The target is holo-[acyl-carrier-protein] synthase from a candidate division Zixibacteria bacterium: MYGWERHLIRSIGLDIVEISRIRQDISQFGDRFVRRILGEKERSIYDRHQNKETFLAGRFAAKEAVIKGLNPFLQERPSLNVIQIINDSSGAPKLTLPPDIQQRLGSAVCLLSLTHERNYAAAVAIFAEEK

The starting binder is a nanobody: EVQLVESGGGLVQAGGSLRLSCAASGFTLGDNDDYWYRQAPGKEREWVAAIESDGSIYYADSVKGRFTISRDNSKNTVYLQMNSLKPEDTAVYYCNVAGSGEGVVRPNYWGQGTQVTVSS

The two are predicted to dock like this:
Amino acid sequence: MYGWERHLIRSIGLDIVEISRIRQDISQFGDRFVRRILGEKERSIYDRHQNKETFLAGRFAAKEAVIKGLNPFLQERPSLNVIQIINDSSGAPKLTLPPDIQQRLGSAVCLLSLTHERNYAAAVAIFAEEK
Amino acid sequence: EVQLVESGGGLVQAGGSLRLSCAASGFTLGDNDDYWYRQAPGKEREWVAAIESDGSIYYADSVKGRFTISRDNSKNTVYLQMNSLKPEDTAVYYCNVAGSGEGVVRPNYWGQGTQVTVSS
């Protein structure tokens, strides 16, 4: 049986962010704020996105959730921009981690979900291992 | 059933070449990030090379210019071509497939490893 019944949850990361706060940070810090959150591949998507604030808020929430969930596996907190999230054609988020972080997961898998509405973006990351 | 099987290791003289393969079954490699790691006796496992789902390729500094990672999606296999081998390349080489899974599930699979021994 290959269902989730056979996994142990190692950690959960959750984050919610107010989109207006992202808007304020973009206004105050400009490109430096964006570069702290986004890697190069994500930056080209961001530059073309019609609603930049919502896009960035979603990435911020997702990466914060991932980093919180990574805490038991790491000695130091990674920067947001080394974690890449690129949505595929179906809209599903695809997470890429740097190799040094990836190997520290051992056999653990990550489940990532994010959502947004008018004022907020939220994300959850669950790290689990097969028993 | 999901499996990753490494092959192509062996004994080779310094300056020689080997081609490692990592064949996947039970899932599709091209949807994921593919990594090679190696572990020498008594040392921590270290990253060697990566090919990401979008085709981006990266190498550890110690192997740049000597090793080439590639992926053949028609064979569901990732390769590591190792040229100009040195004794310090001696290690068990591991294939890891992770990253961008379907839906909310992110795969993370490891192979059993294949031994590479480089004699001087």

The site comprises target strand residues P93 to T96, V109 to L112, L114 and E130, helix residues K41, P99 and Q102 to L105, and loop residues L97 and G106 to A108. Numbering runs sequentially along each chain, without an antibody scheme. Every structure and binding effect here is computed, not measured. Each variant makes swaps in the template, the best binder so far. Initially that is the starting nanobody, which cannot be reliably placed on the target.

What do D33I in CDR1 and S100W in CDR3 do?

Result: Predicted affinity falls, and the template stays. Neither design has a dependable pose, so contacts cannot explain the difference.

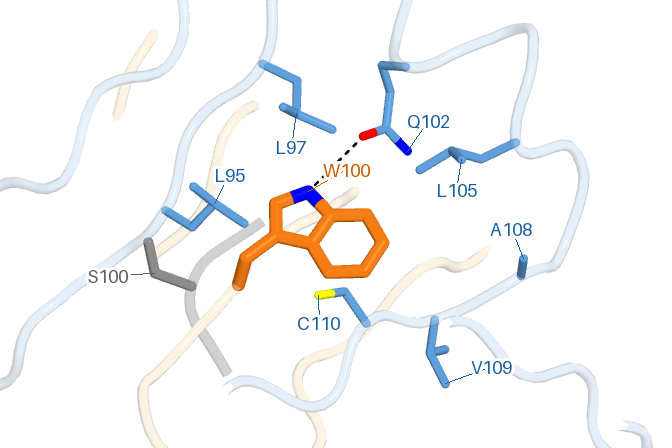
S100W is shown with target L95, L97 and L105 (old side chain gray, new orange, target residues blue). The close-ups each come from a single predicted structure, whose polar contacts are dashed; some don't hold up in repeat predictions, and the text doesn't count them.

What happens with S100N, G103P, R106W and P107R, all in CDR3?

Result: Predicted affinity rises sharply, and this variant becomes the template. A defined pose appears. Binder W106 lies against target L95, L97, Q102, L105 and A108, a mostly nonpolar patch suited to an indole ring, and pairs its backbone with target C110. Binder N100 hydrogen-bonds to target D88 and the P93 backbone while resting on K94. Binder P103 meets target Y2 and L111, and binder R107 leans on target V109 and forms a salt bridge with E130. The tryptophan is a plausible anchor, but the swaps share the credit.

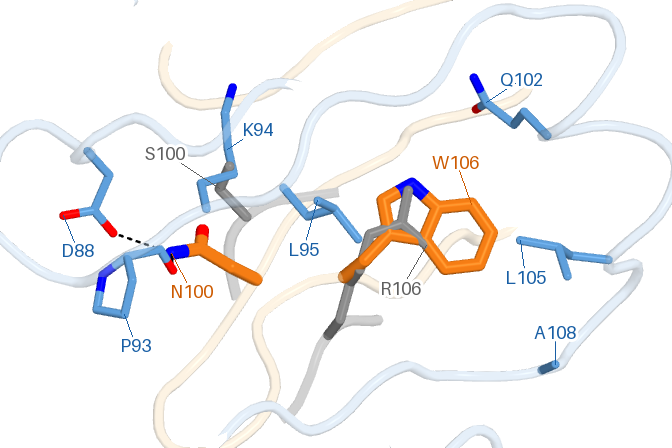
R106W and S100N appear with target D88, K94, L95 and L105.

How do D31R and Y35R in CDR1 fare with A98W in CDR3?

Result: The combination is predicted to be strongly deleterious and is dropped. In the template, binder Y35 rests on target P99 and hydrogen-bonds to Q102. Binder D31 grazes target S89 and K94, and binder A98 grazes target Q102. The variant has no reliable pose, perhaps because it removes a ring from the proline and adds bulk nearby.

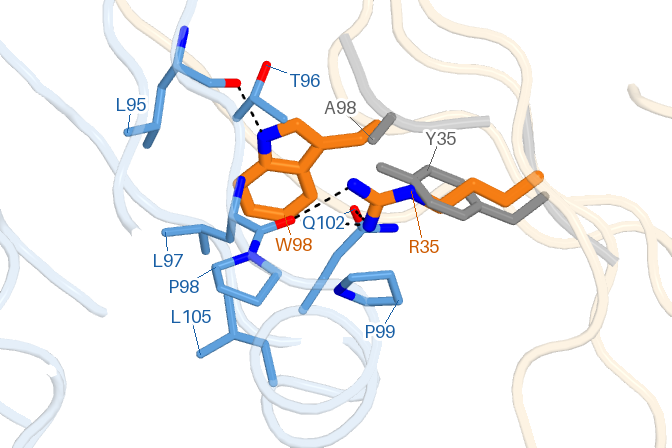
Y35R and A98W are drawn with target T96, P99 and Q102.

What follows from D34M in CDR1 with G99L and G101S in CDR3?

Result: The modelled interface improves, giving a new template. None of the new residues touches the target steadily, and of the old ones only G99 brushed target K94. Elsewhere, binder N96 gains a hydrogen bond to target Q102, binder N100 gains one to the target L95 backbone, and binder V104 settles against target P93. Binder D33 and S53 lose their polar links to target K94, and binder Y35 its hydrogen bond to target Q102. The effect seems indirect, possibly because replacing glycines restricts the loop's shape.

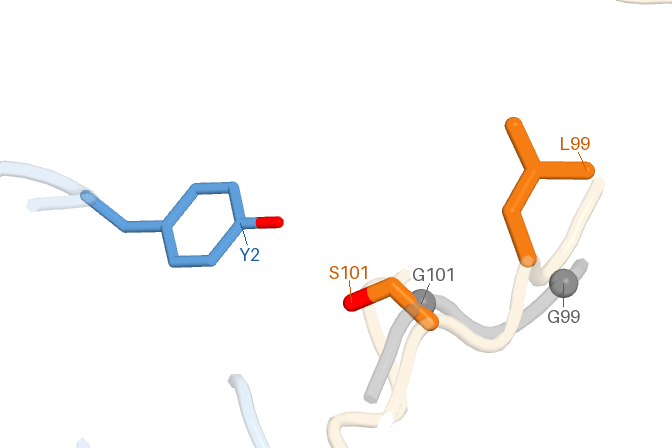
G101S and G99L are shown with target Y2.

What do E52I and D54E in CDR2 do alongside R107I?

Result: Predicted affinity falls steeply, so the template stands. Binder E52 and D54 had formed salt bridges with target K41, and binder R107 lay against target V109. The pose is now uncertain. Isoleucine cannot pair with lysine, and glutamate reaches farther than aspartate, so disturbed charge pairing may contribute.

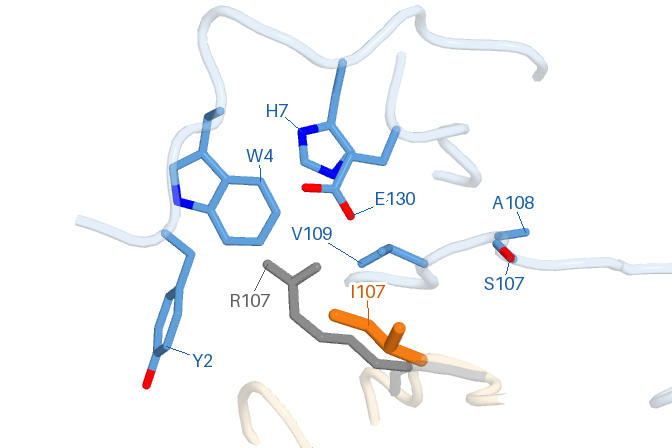
R107I is overlaid on the template's pose with target V109 and E130.

What if D54E comes with N100L and R107S?

Result: The modelled interface deteriorates badly, and the swaps are discarded. No trustworthy pose remains. Leucine lacks the amide of binder N100, which hydrogen-bonded to the target L95 backbone, and serine offers target V109 less surface than arginine. Either could matter, as could lengthening the acid that faced target K41.

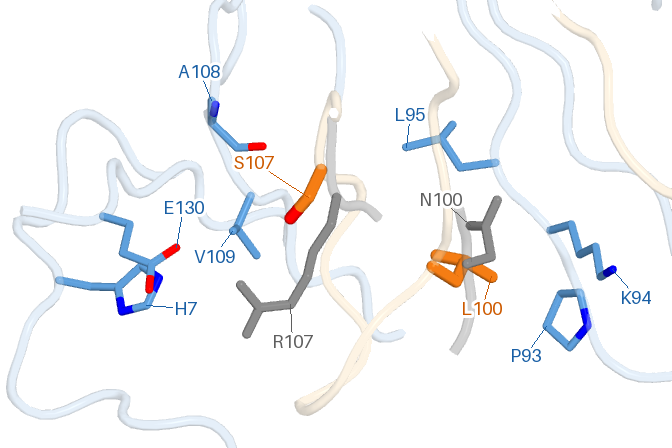
N100L and R107S are overlaid on the template's pose with target K94, L95 and V109.

How does CDR3 respond to A98G, N100S, R107K and N108E?

Result: This set is predicted to be highly deleterious, leaving the template unchanged. Binder N108 had hydrogen-bonded to the backbone of target Q102, G106 and A108, whereas the variant cannot be placed with confidence. A glutamate side chain cannot donate to backbone carbonyls, which may be part of the cost. The other swaps shorten side chains that met target Q102, K94, L95 and V109.

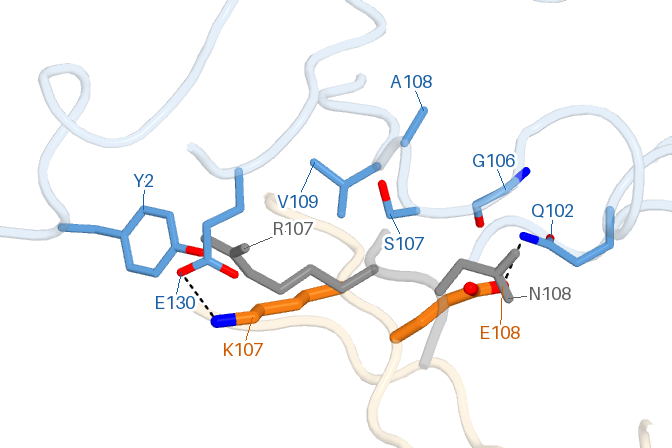
N108E and R107K appear with target Q102, G106, A108 and V109.

What is the effect of Y35F with the CDR3 swaps E102Y and V105R?

Result: The variant is predicted to be about neutral and is not adopted. Binder F35 sits on target P99 and Q102 as tyrosine did, suggesting that the ring matters more than the hydroxyl. Binder Y102 rests on target P93, where glutamate only grazed A92, and binder R105 presses on target V109 and L111, which valine only skimmed. The added contact brings no evident net gain.

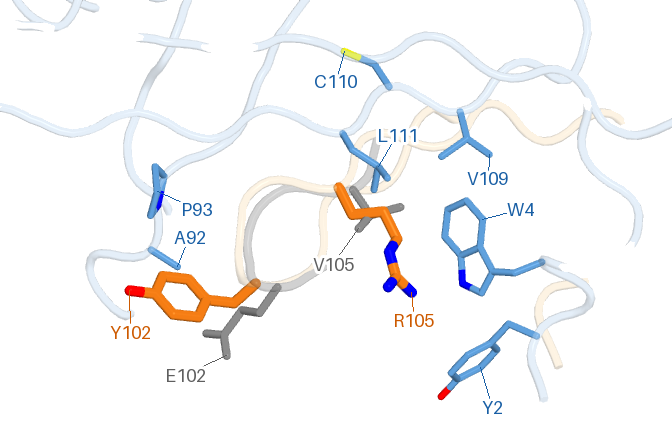
V105R and E102Y are drawn with target P93, V109 and L111.

And E102Y together with Y35V, A98N and V104M?

Result: A large fall in predicted affinity leaves the template in place. Binder V104 had nestled against target P93 and L112, pairing its backbone with the latter, while binder Y35 and, faintly, A98 met the target helix at Q102. No clear pose survives. Methionine may be too long for its niche, or valine too small to replace the ring.

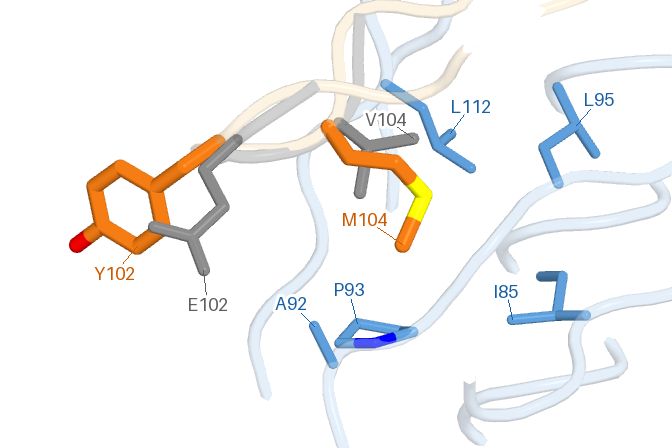
V104M and E102Y are shown with target A92, P93 and L112.

What comes of Y58K in CDR2 with V104I?

Result: Predicted affinity rises, and both swaps enter the template. Binder I104 keeps valine's contacts with target P93 and L112, including the backbone hydrogen bond. Isoleucine retains the beta branching that suits a strand and may fill the space better. Binder position 58 has no lasting contact before or after, though a contribution from it cannot be excluded.

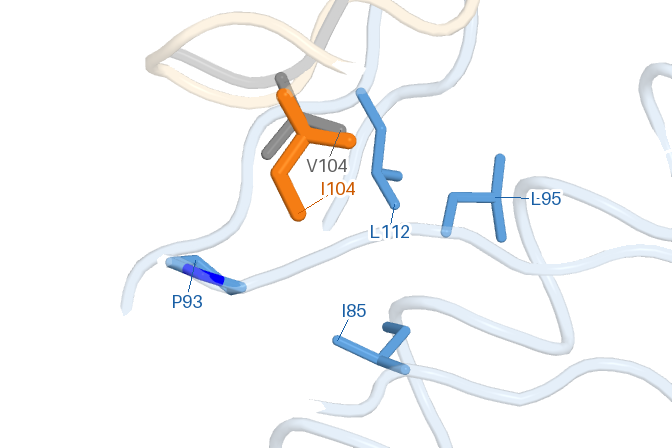
V104I appears with target I85, P93, L95 and L112.

How do D31M in CDR1 and V97F in CDR3 perform?

Result: The pair is predicted to be severely deleterious and is set aside. The backbone of binder D31 had hydrogen-bonded to target K94, but M31 makes no steady contact. Binder F97, like valine, only brushes target Q102, and binder N108 gains contact with target Q102 and S107. These small shifts do not readily explain so large an effect.

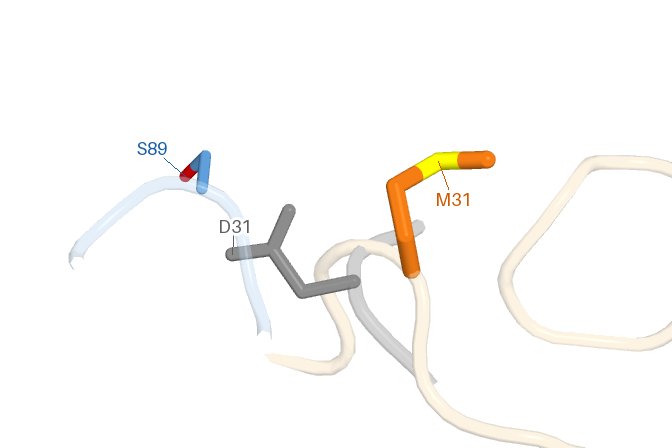
D31M is drawn with target S89.

What about L29V and D33N in CDR1 with E102P in CDR3?

Result: These swaps are predicted to be beneficial and are carried forward. Binder position 29 still has no steady contact, binder N33 grazes target T96 as aspartate did, and binder P102 gives up glutamate's contact with target A92. The contacts do not account for the gain, although proline might stabilize the loop's turn.

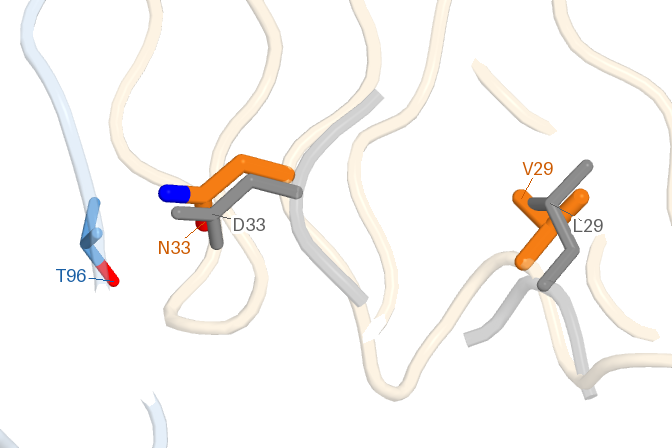
D33N and L29V are shown with target T96.

What do P103L, I104L and R107E do in CDR3?

Result: The modelled interface deteriorates greatly, and the template is kept. Binder P103 had skimmed target P93, binder I104 fitted against target P93 and L112, and binder R107 met target V109 and paired with E130. The variant lacks a credible pose. Repulsion between glutamates is one possible cause, and the loss of proline's rigidity or isoleucine's branching is another.

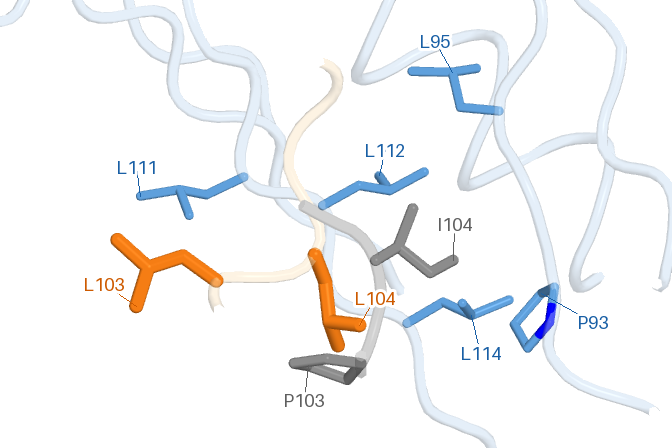
I104L and P103L are overlaid on the template's pose with target P93, L111 and L112.

How does E52T fare with V97P and A98L?

Result: Predicted affinity falls a long way, and none of the swaps is retained. The placement becomes unreliable. Threonine cannot reproduce the salt bridge from binder E52 to target K41. Binder V97 and A98 touched target Q102 only lightly, so any harm there may come from distorting the base of CDR3.

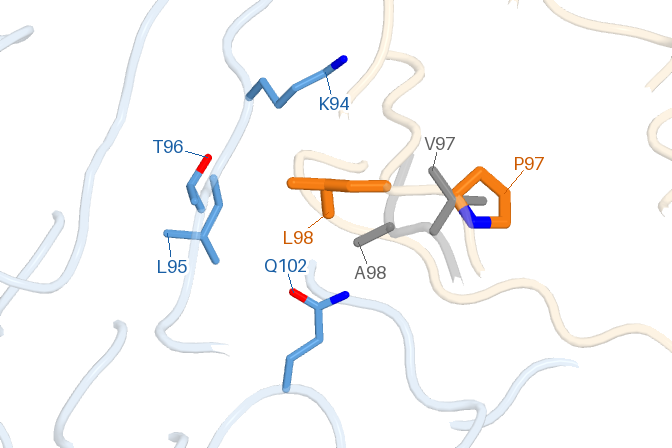
A98L and V97P appear with target K94, T96 and Q102.

What happens with D31E, N100I and R107F?

Result: The modelled interface deteriorates sharply, so the template holds. Binder I100 lies against target A92, P93 and K94 but lacks asparagine's hydrogen bond to L95. Binder F107 keeps target V109 but loses the E130 salt bridge, and binder E31 loses a faint contact with target K94. Binder I104 also parts from target L112, and binder N108 loses its backbone bond to target A108. Trading polar links for nonpolar contact appears to loosen the strand pairing.

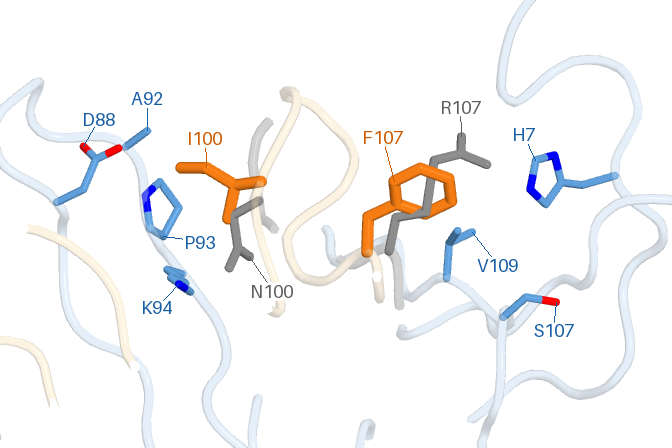
N100I and R107F are drawn with target A92, P93, K94 and V109.

The best design overall carries L29V, D33N, D34M, Y58K, G99L, S100N, G101S, E102P, G103P, V104I, R106W and P107R, and has a confidently modelled interface and far higher predicted affinity than the start: EVQLVESGGGLVQAGGSLRLSCAASGFTVGDNNMYWYRQAPGKEREWVAAIESDGSIKYADSVKGRFTISRDNSKNTVYLQMNSLKPEDTAVYYCNVALNSPPIVWRNYWGQGTQVTVSS

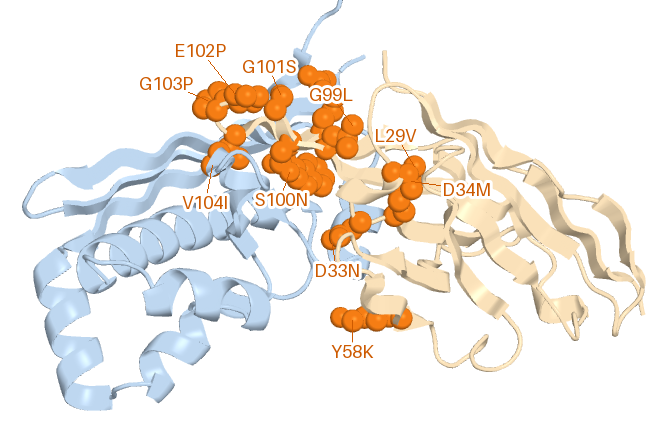
The whole complex shows the target in pale blue, the binder in pale orange and side chains that differ from the start as orange spheres.

The predictions favor a CDR3 that runs along the target's strand, with binder positions 104, 106 and 108 pairing backbones with target L112, C110 and A108. The preferred binder side chains are a beta-branched hydrophobe at 104, tryptophan at 106 for the leucine-rich patch, arginine at 107 for target V109 and E130, and asparagines at 100 and 108 for target backbone groups. Around this core, they favor an aromatic ring at binder 35 against target P99, and binder E52 and D54 facing target K41. Binder N32 and N96 hydrogen-bond to target K94 and Q102, while binder framework residues Y37, R45, W47 and W110 hold the region of target P99, Q103 and G106.

Because swaps came in groups, these preferences are inferences. The predictions disfavor combinations that replace binder N100, R107, N108 or the small A98, alter the CDR2 acids, remove the ring at 35, or put leucine or methionine at 104, as well as D31M paired with V97F. Above all, they argue against adding hydrophobic bulk at the expense of hydrogen bonds and salt bridges.